# Mutating an antibody against an HSR domain

A glutamate juts from a helix of our target, a mammalian HSR domain-containing protein, and in the starting model it accepted hydrogen bonds from both chains of an antibody Fv.

Target: MFSIGQNKKISHEALLNHFKENKVEIANAITKPFPFLESLRDRSFITEDIYNKSQEAHRNLIPVEKVAYDVLCCLEKTFDRSLLQVLFSRVHLKEYPALIHSDKKLAPHKESRSHKNPPSTEARPACGRARQ

Starting Fv: VH: EVQLQESGPSLVKPSQTLSLTCSVTGDSIDDDVWSWIRKFPGNKLEYMGYILDSGSTYYHPSLKSRISITRDTSKNQYYLQLNSVTTEDTATYYCARQGEMYWGQGTSVTVSS VL: DIVLTQSPATLSVTPGDSVSLSCRASQSISKELHWYQQKSHESPRLLIKYASQSLSGIPSRFSGSGSGTDFTLSINSVETEDFGMYFCQQTYESPVTFGGGTKLEIK

Folding the sequences together gives this model.
């Protein structure tokens, strides 16, 4: 369940710009790969290819914050507001407490959709797919 | 071949700012991750922080209030600034490229009155 | 922060001996433990990554093992150029941390 309590109507473009402005702060909070990469892959926000490349980069001693930043840059290209609900999920806030600062900055722009039926529409583009 | 060379003062007085330069040849600092690591007397190593290809920085929490890492891509150099030094900051300072773990030769810095 | 404890602090051996150096982590770090060698007046050199993965250019007498919290670097038949400091490093969780080192010296 997403815990967004705002009734503000924010355009996609404005929300994307706020996400762009906060990528470094979000990445800095990601202190280990699990569950960040798995949550994004399991919910189809990143492809298996991006997941594997990110794990390989970490195995080759690229700092986890850099790996996370690169994933966020990829997610920016396919940005959908439902991403924020995964990024600031209860599991992530527990594992990455520093995310609370970014969650607070983006909270006025999050949207709760009690009647939204995402499965009835085409799946959102995952980061790492070639554009059609 | 990638080469990293540290330069800066070998002696700094307490409460002053330590400023070091890493000069990089054989690679561009626009790629990869560039870090500062120091080795204390007694052989303890500390990962101080790094600068990303985007220019963004990450710092060890214990140093966050007094460390700054910056770069000048036109000179292919990046820099360490450590404010308000004490004798506990006496160490050999290394710059390093993360991707293949290339290290500079190290520069010894003593903080003393 | 994840603390890495290396033992022994100093290991005195004769060339030709085989030795094992220990690194213990304060919590499980899976296999994200790396070994470095630093000889006098030189920069550190990566010997083993991810607990046991060999690197091109590193003599085969160096090998690593372990997972979780207990890790070992083994040197088969120590050579005179092997004397120096050995450090472990973890990259499992930020901040990246190093062990206190083991000095390998001639007996």
């Amino acid at each position: 369940m997403f815990s967004i309590g705002q009734n503000k109507k924010i355009s996609h473009e404005a929300l994307l710009n706020h996400f762009k402005e906060n990528k470094v702060e979000i990445a800095n909070a990601i202190t280990k790969p699990f569950p960040f990469l798995e949550s994004l892959r399991d919910r189809s926000f990143i492809t298996e290819d991006i997941y594997n490349k990110s794990q390989e980069a970490h195995r080759n001693l690229i700092p986890v914050e850099k790996v996370a930043y690169d994933v966020l840059c990829c997610l920016e290209k396919t940005f959908d507001r439902s991403l924020l609900q995964v990024l600031f999920s209860r599991v992530h806030l527990k594992e990455y407490p520093a995310l609370i600062h970014s969650d607070k900055k983006l909270a006025p722009h999050k949207e709760s959709r009690s009647h939204k039926n995402p499965p009835s529409t085409e799946a959102r583009p995952a980061c790492g797919r070639a554009r059609q | 071949e990638v080469q990293l060379q540290e330069s800066g003062p070998s002696l700094v007085k307490p409460s002053q700012t330590l400023s070091l330069t890493c000069s990089v040849t054989g690679d561009s600092i626009d790629d990869d991750v560039w870090s500062w690591i120091r080795k204390f007397p007694g052989n303890k190593l500390e990962y101080m922080g790094y600068i990303l290809d985007s220019g963004s920085t990450y710092y060890h929490p214990s140093l966050k209030s007094r460390i700054s890492i910056t770069r000048d891509t036109s000179k292919n150099q990046y820099y360490l600034q450590l404010n308000s030094v004490t004798t506990e900051d006496t160490a050999t300072y290394y710059c390093a490229r993360q991707g293949e773990m290339y290290w500079g030769q190290g520069t010894s810095v003593t903080v003393s009155s | 922060d994840i603390v890495l404890t290396q033992s022994p602090a100093t290991l005195s051996v004769t060339p030709g001996d085989s030795v094992s150096l220990s690194c213990r982590a304060s919590q499980s770090i899976s296999k994200e433990l790396h070994w470095y060698q630093q000889k006098s007046h030189e920069s550190p050199r990566l010997l083993i990554k991810y607990a046991s993965q060999s690197l091109s250019g590193i003599p085969s007498r160096f090998s690593g093992s372990g997972s979780g919290t207990d890790f070992t670097l083994s040197i088969n038949s120590v050579e005179t150029e092997d004397f120096g400091m050995y450090f472990c490093q973890q990259t499992y969780e930020s901040p990246v941390t190093f062990g206190g080192g083991t000095k390998l010296e001639i007996k």

That glutamate, Glu65, lay just past the Leu61–Pro63 loop. Heavy- and light-chain residues carry H: and L:, target residues have no prefix, and numbering is sequential along each chain rather than Kabat. Each variant was built on the incumbent, the best design so far. All structures and outcomes here are a model's predictions, plausible but unverified by experiment.

## 1. H:Y50K and H:S54A

Of the two designs, the incumbent was predicted to be much the better binder. In CDR-H2, H:Tyr50 had rested against Pro63 and hydrogen-bonded to Glu65, while H:Ser54 only grazed Tyr69. The variant had no reliable pose. Losing the ring seems the likelier cause, though the mutations came together.

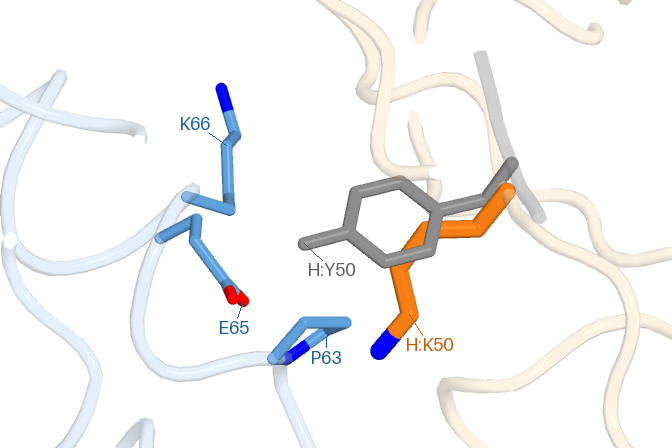
H:Y50K overlaid on the incumbent's pose near Pro63, Glu65 and Lys66, with the old side chain gray, the new orange and target residues blue. Each close-up shows one of several predicted models, with close polar atoms joined by dashes; some don't hold up in repeat predictions, and the text doesn't count them.

## 2. H:Y58F and L:T91S

Predicted binding improved greatly. H:Tyr58 had packed against Ala27, Asn28 and Glu65; phenylalanine added Val24 and Tyr69, perhaps settling better without the hydroxyl. L:Ser91 kept the backbone hydrogen bond to His58, and L:Leu46 reached Leu61, although H:Ser56 left Val24. Neither mutation could claim sole credit, and both were carried forward.

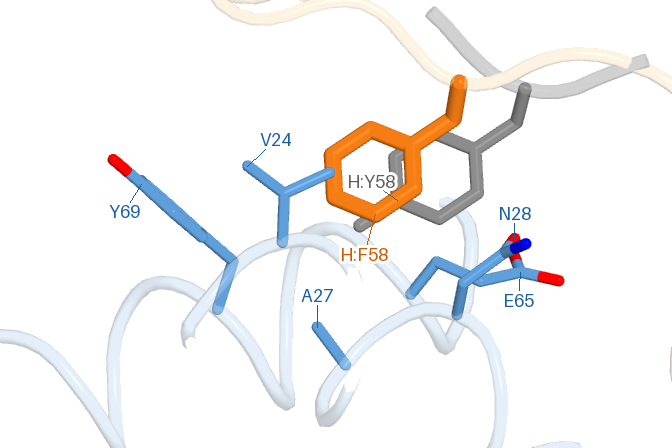
H:Y58F beside Val24, Ala27, Asn28, Glu65 and Tyr69.

## 3. H:F58N

With H:F58N in place, the Fv appeared to fall far short of the incumbent. Asparagine merely brushed Asn28 and Glu65, where the ring had bridged two helices. A small polar side chain probably could not cover that patch.

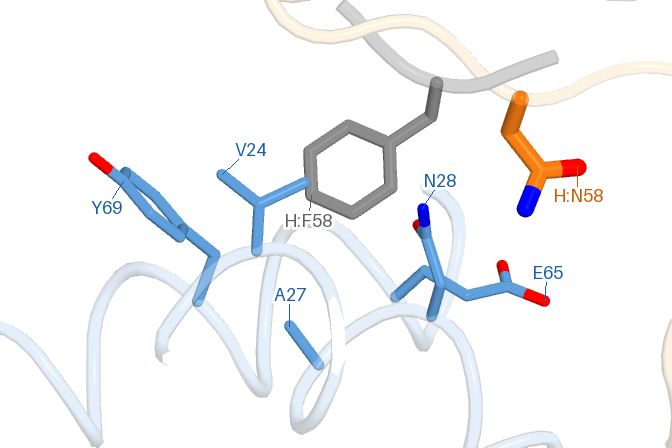
H:F58N with Val24, Ala27, Asn28, Glu65 and Tyr69.

## 4. H:Q98I and L:E93Y

The model strongly preferred the incumbent. H:Gln98 in CDR-H3 had lain against Pro63, and L:Glu93 in CDR-L3 against Thr31. The variant found no convincing pose, so the contacts could not show whether branching, bulk or lost charge was responsible.

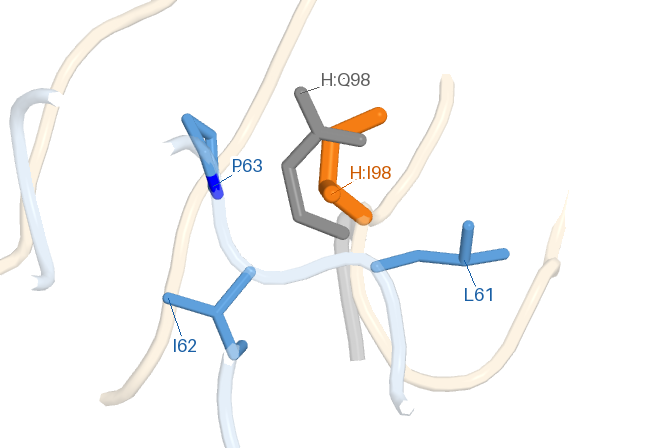
H:Q98I near Leu61, Ile62 and Pro63.

## 5. L:S91T and L:S94Y

Computed binding suffered badly, and the pose became uncertain. Threonine at L:91 had been compatible with a pose in the starting design, which casts suspicion on the tyrosine. L:Ser94 had nestled against Thr31, bonding backbone to backbone, and hydrogen-bonded to Glu65. A large ring may not fit there.

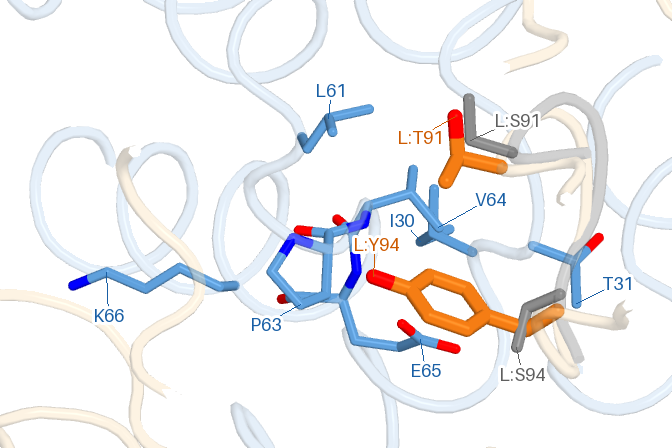
L:S94Y and L:S91T overlaid on the incumbent's pose around Thr31, Leu61, Pro63 and Glu65.

## 6. H:V33I and H:Y50E

With these mutations, the Fv was predicted to bind far more weakly than the incumbent. H:Ile33 in CDR-H1 kept valine's contact with Lys66 but traded Pro63 for Ile62. H:Glu50 still touched Pro63, yet replaced a hydrogen bond to Glu65 with a nearby negative charge. Repulsion plausibly contributed, though lysine had also fared poorly here, suggesting that the tyrosine itself mattered.

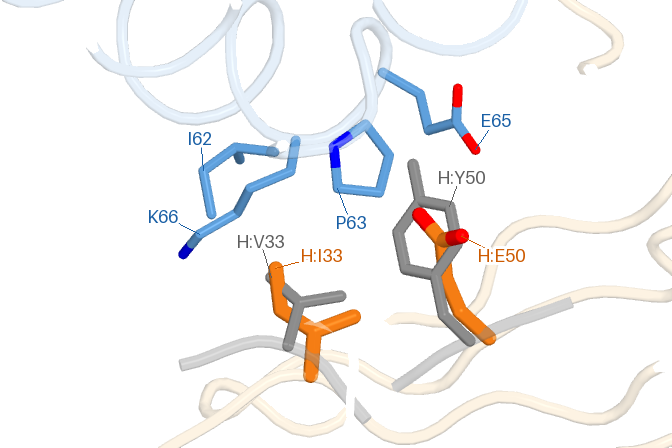
H:V33I and H:Y50E beside Ile62, Pro63, Glu65 and Lys66.

## 7. H:Y59T and L:Y92G

Neither design emerged as the better predicted binder, so the incumbent stayed. Position H:59 made no lasting target contact with either side chain. L:Tyr92 had leaned on Lys32, whereas glycine only skimmed Thr31 and Lys32. That ring's contact was apparently dispensable.

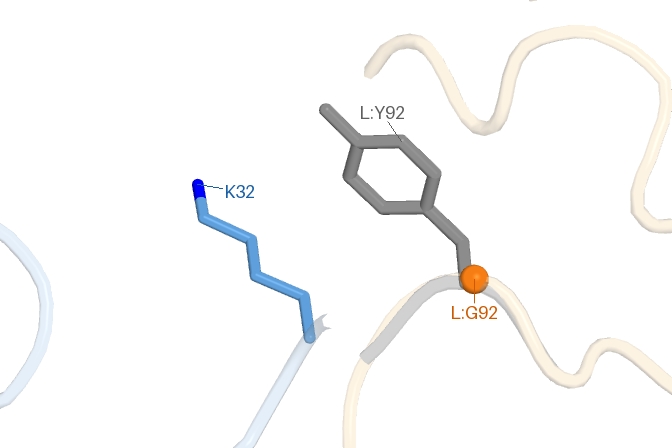
L:Y92G next to Lys32.

## 8. L:E93D

Predicted binding dropped sharply. L:Glu93 had packed against Thr31, and aspartate, with the same charge but one methylene fewer, left no trustworthy pose. Tyrosine had also been part of a large loss here, but one packing contact hardly explains such sensitivity.

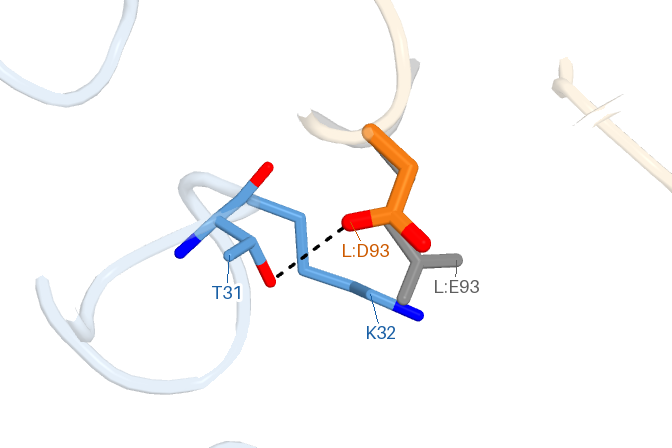
L:E93D near Thr31 and Lys32.

## 9. H:F58A and H:E100G

This variant appeared to underperform the incumbent by a wide margin, and could not be placed with confidence. H:Glu100 had scarcely reached Asn60, while alanine removed the ring spanning Val24 to Tyr69. The ring's loss would fit the asparagine result, although glycine might also have loosened CDR-H3.

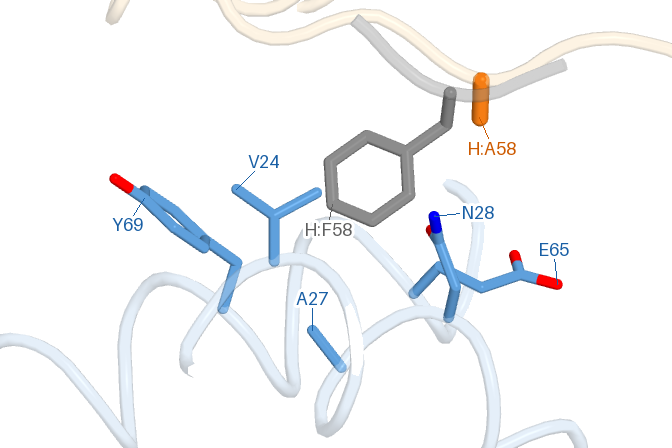
H:F58A facing Val24, Ala27, Asn28, Glu65 and Tyr69.

## 10. L:S91G and L:S94L

The incumbent was by far the stronger predicted binder. L:Gly91 lost the backbone hydrogen bond to His58. L:Leu94 touched Val64 but gave up serine's bonds to Thr31 and Glu65, and H:Phe58 slipped off Val24, Ala27 and Asn28. As with tyrosine, bulk at L:94 may have disturbed the fit, though neither substitution was tested alone.

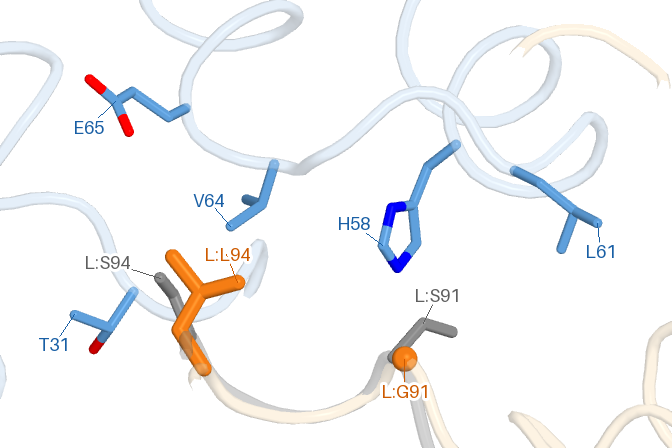
L:S94L and L:S91G among Thr31, His58, Leu61, Val64 and Glu65.

## 11. H:S56P

Modelled binding improved. H:Ser56 had hydrogen-bonded to Tyr69; proline instead packed against both Tyr69 and Val24. Its nonpolar ring probably suited the patch beside H:Phe58, and may have stiffened CDR-H2. This variant became the incumbent.

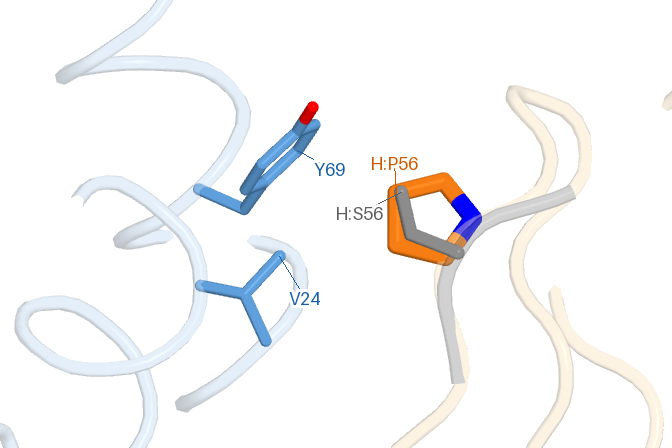
H:S56P beside Val24 and Tyr69.

## 12. L:A51V and L:Q53E

With this CDR-L2 pair, the Fv was predicted to outbind the incumbent. Neither original residue had held a steady target contact, nor did L:Val51, but L:Glu53 formed a salt bridge with Arg59. That charge pairing is the likelier explanation, though it was not isolated. L:Glu32 also packed against His58, while L:Glu93 left Thr31. Both mutations were kept.

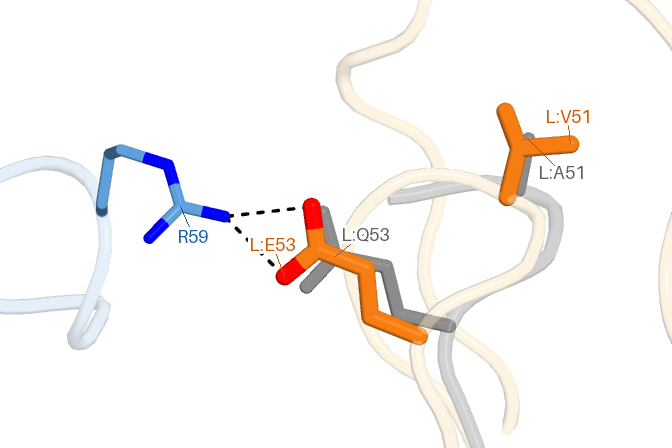
L:Q53E and L:A51V near Arg59.

## 13. L:S91N

The model rated the two designs about equally, and the incumbent stayed. By now L:Ser91 only brushed His58 and Leu61, and asparagine did likewise, suggesting room for another small polar residue.

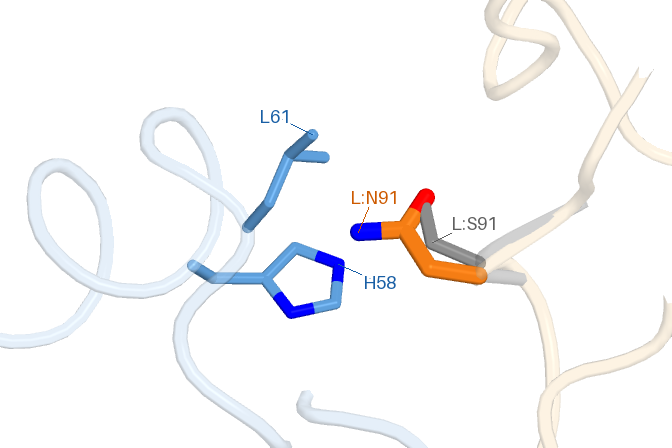
L:S91N by His58 and Leu61.

## 14. H:D32P

Predicted binding was essentially unaffected, so proline was not adopted. H:Asp32 had grazed Ile62, and proline made no persistent contact. Lys66 switched its salt bridge from H:Asp53 to H:Asp31, which also came near the like-charged Asp70. The changes may have roughly cancelled.

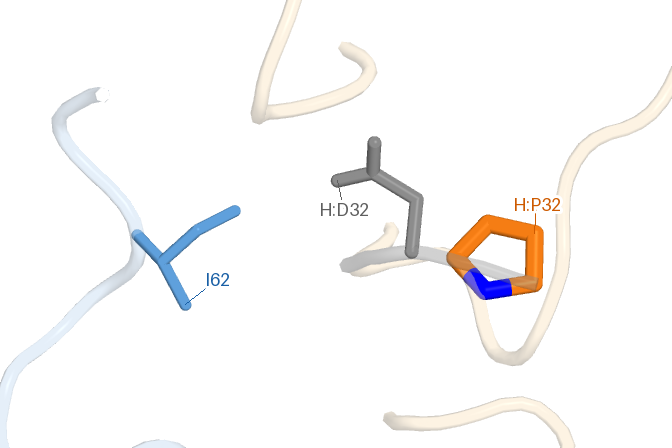
H:D32P near Ile62.

## 15. L:Y50V

With L:Y50V, the Fv appeared to match the incumbent, which remained. Valine kept tyrosine's packing against Arg59 but lost its hydrogen bond to the His58 backbone. L:Ser91 regained a bond to His58 and H:Met101 reached Leu61, possibly compensating.

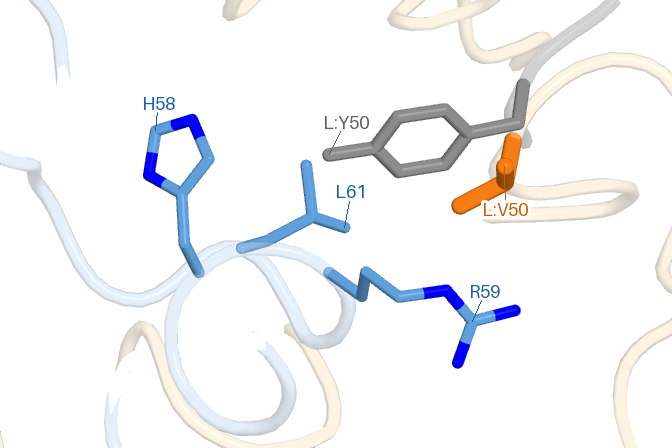
L:Y50V with His58, Arg59 and Leu61.

## 16. L:E53D

Neither design had a clear predicted edge, and glutamate stayed. Aspartate preserved the salt bridge to Arg59, suggesting that charge mattered more than reach here.

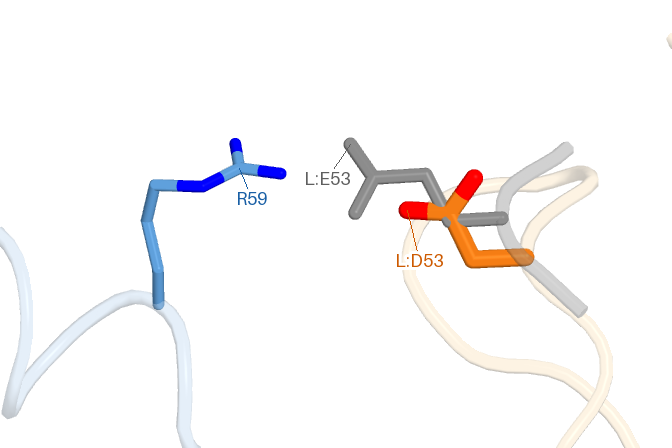
L:E53D beside Arg59.

## What the target wants

The best design was variant 12, carrying H:S56P, H:Y58F, L:A51V, L:Q53E and L:T91S. It had a confidently modelled interface and was predicted to bind far better than the starting Fv.

Final Fv: VH: EVQLQESGPSLVKPSQTLSLTCSVTGDSIDDDVWSWIRKFPGNKLEYMGYILDSGPTFYHPSLKSRISITRDTSKNQYYLQLNSVTTEDTATYYCARQGEMYWGQGTSVTVSS VL: DIVLTQSPATLSVTPGDSVSLSCRASQSISKELHWYQQKSHESPRLLIKYVSESLSGIPSRFSGSGSGTDFTLSINSVETEDFGMYFCQQSYESPVTFGGGTKLEIK

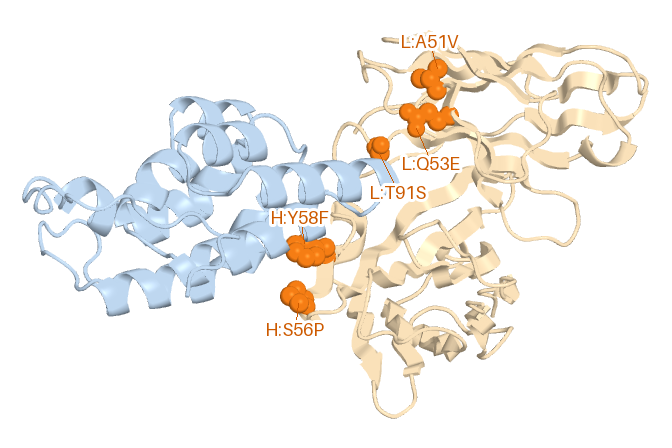
The final complex, with the target pale blue, the binder pale orange and side chains differing from the start as orange spheres.

The predictions favored nonpolar cover for the helical patch around Val24, Ala27 and Tyr69, supplied by H:Phe58 and H:Pro56. They also favored keeping H:Tyr50 and the small L:Ser94 as hydrogen-bond partners for Glu65, with H:Val33 and H:Gln98 against Pro63, although these four were only changed in paired mutations. Acidic side chains suited the target's basic residues: glutamate or aspartate at L:53 for Arg59, and a nearby aspartate for Lys66.

Positions H:32, L:50 and L:92 looked forgiving, and L:91 accepted serine or asparagine. The predictions argued against shrinking H:Phe58 or shortening L:Glu93 and, less directly, against a charge at H:50 or bulk at L:94.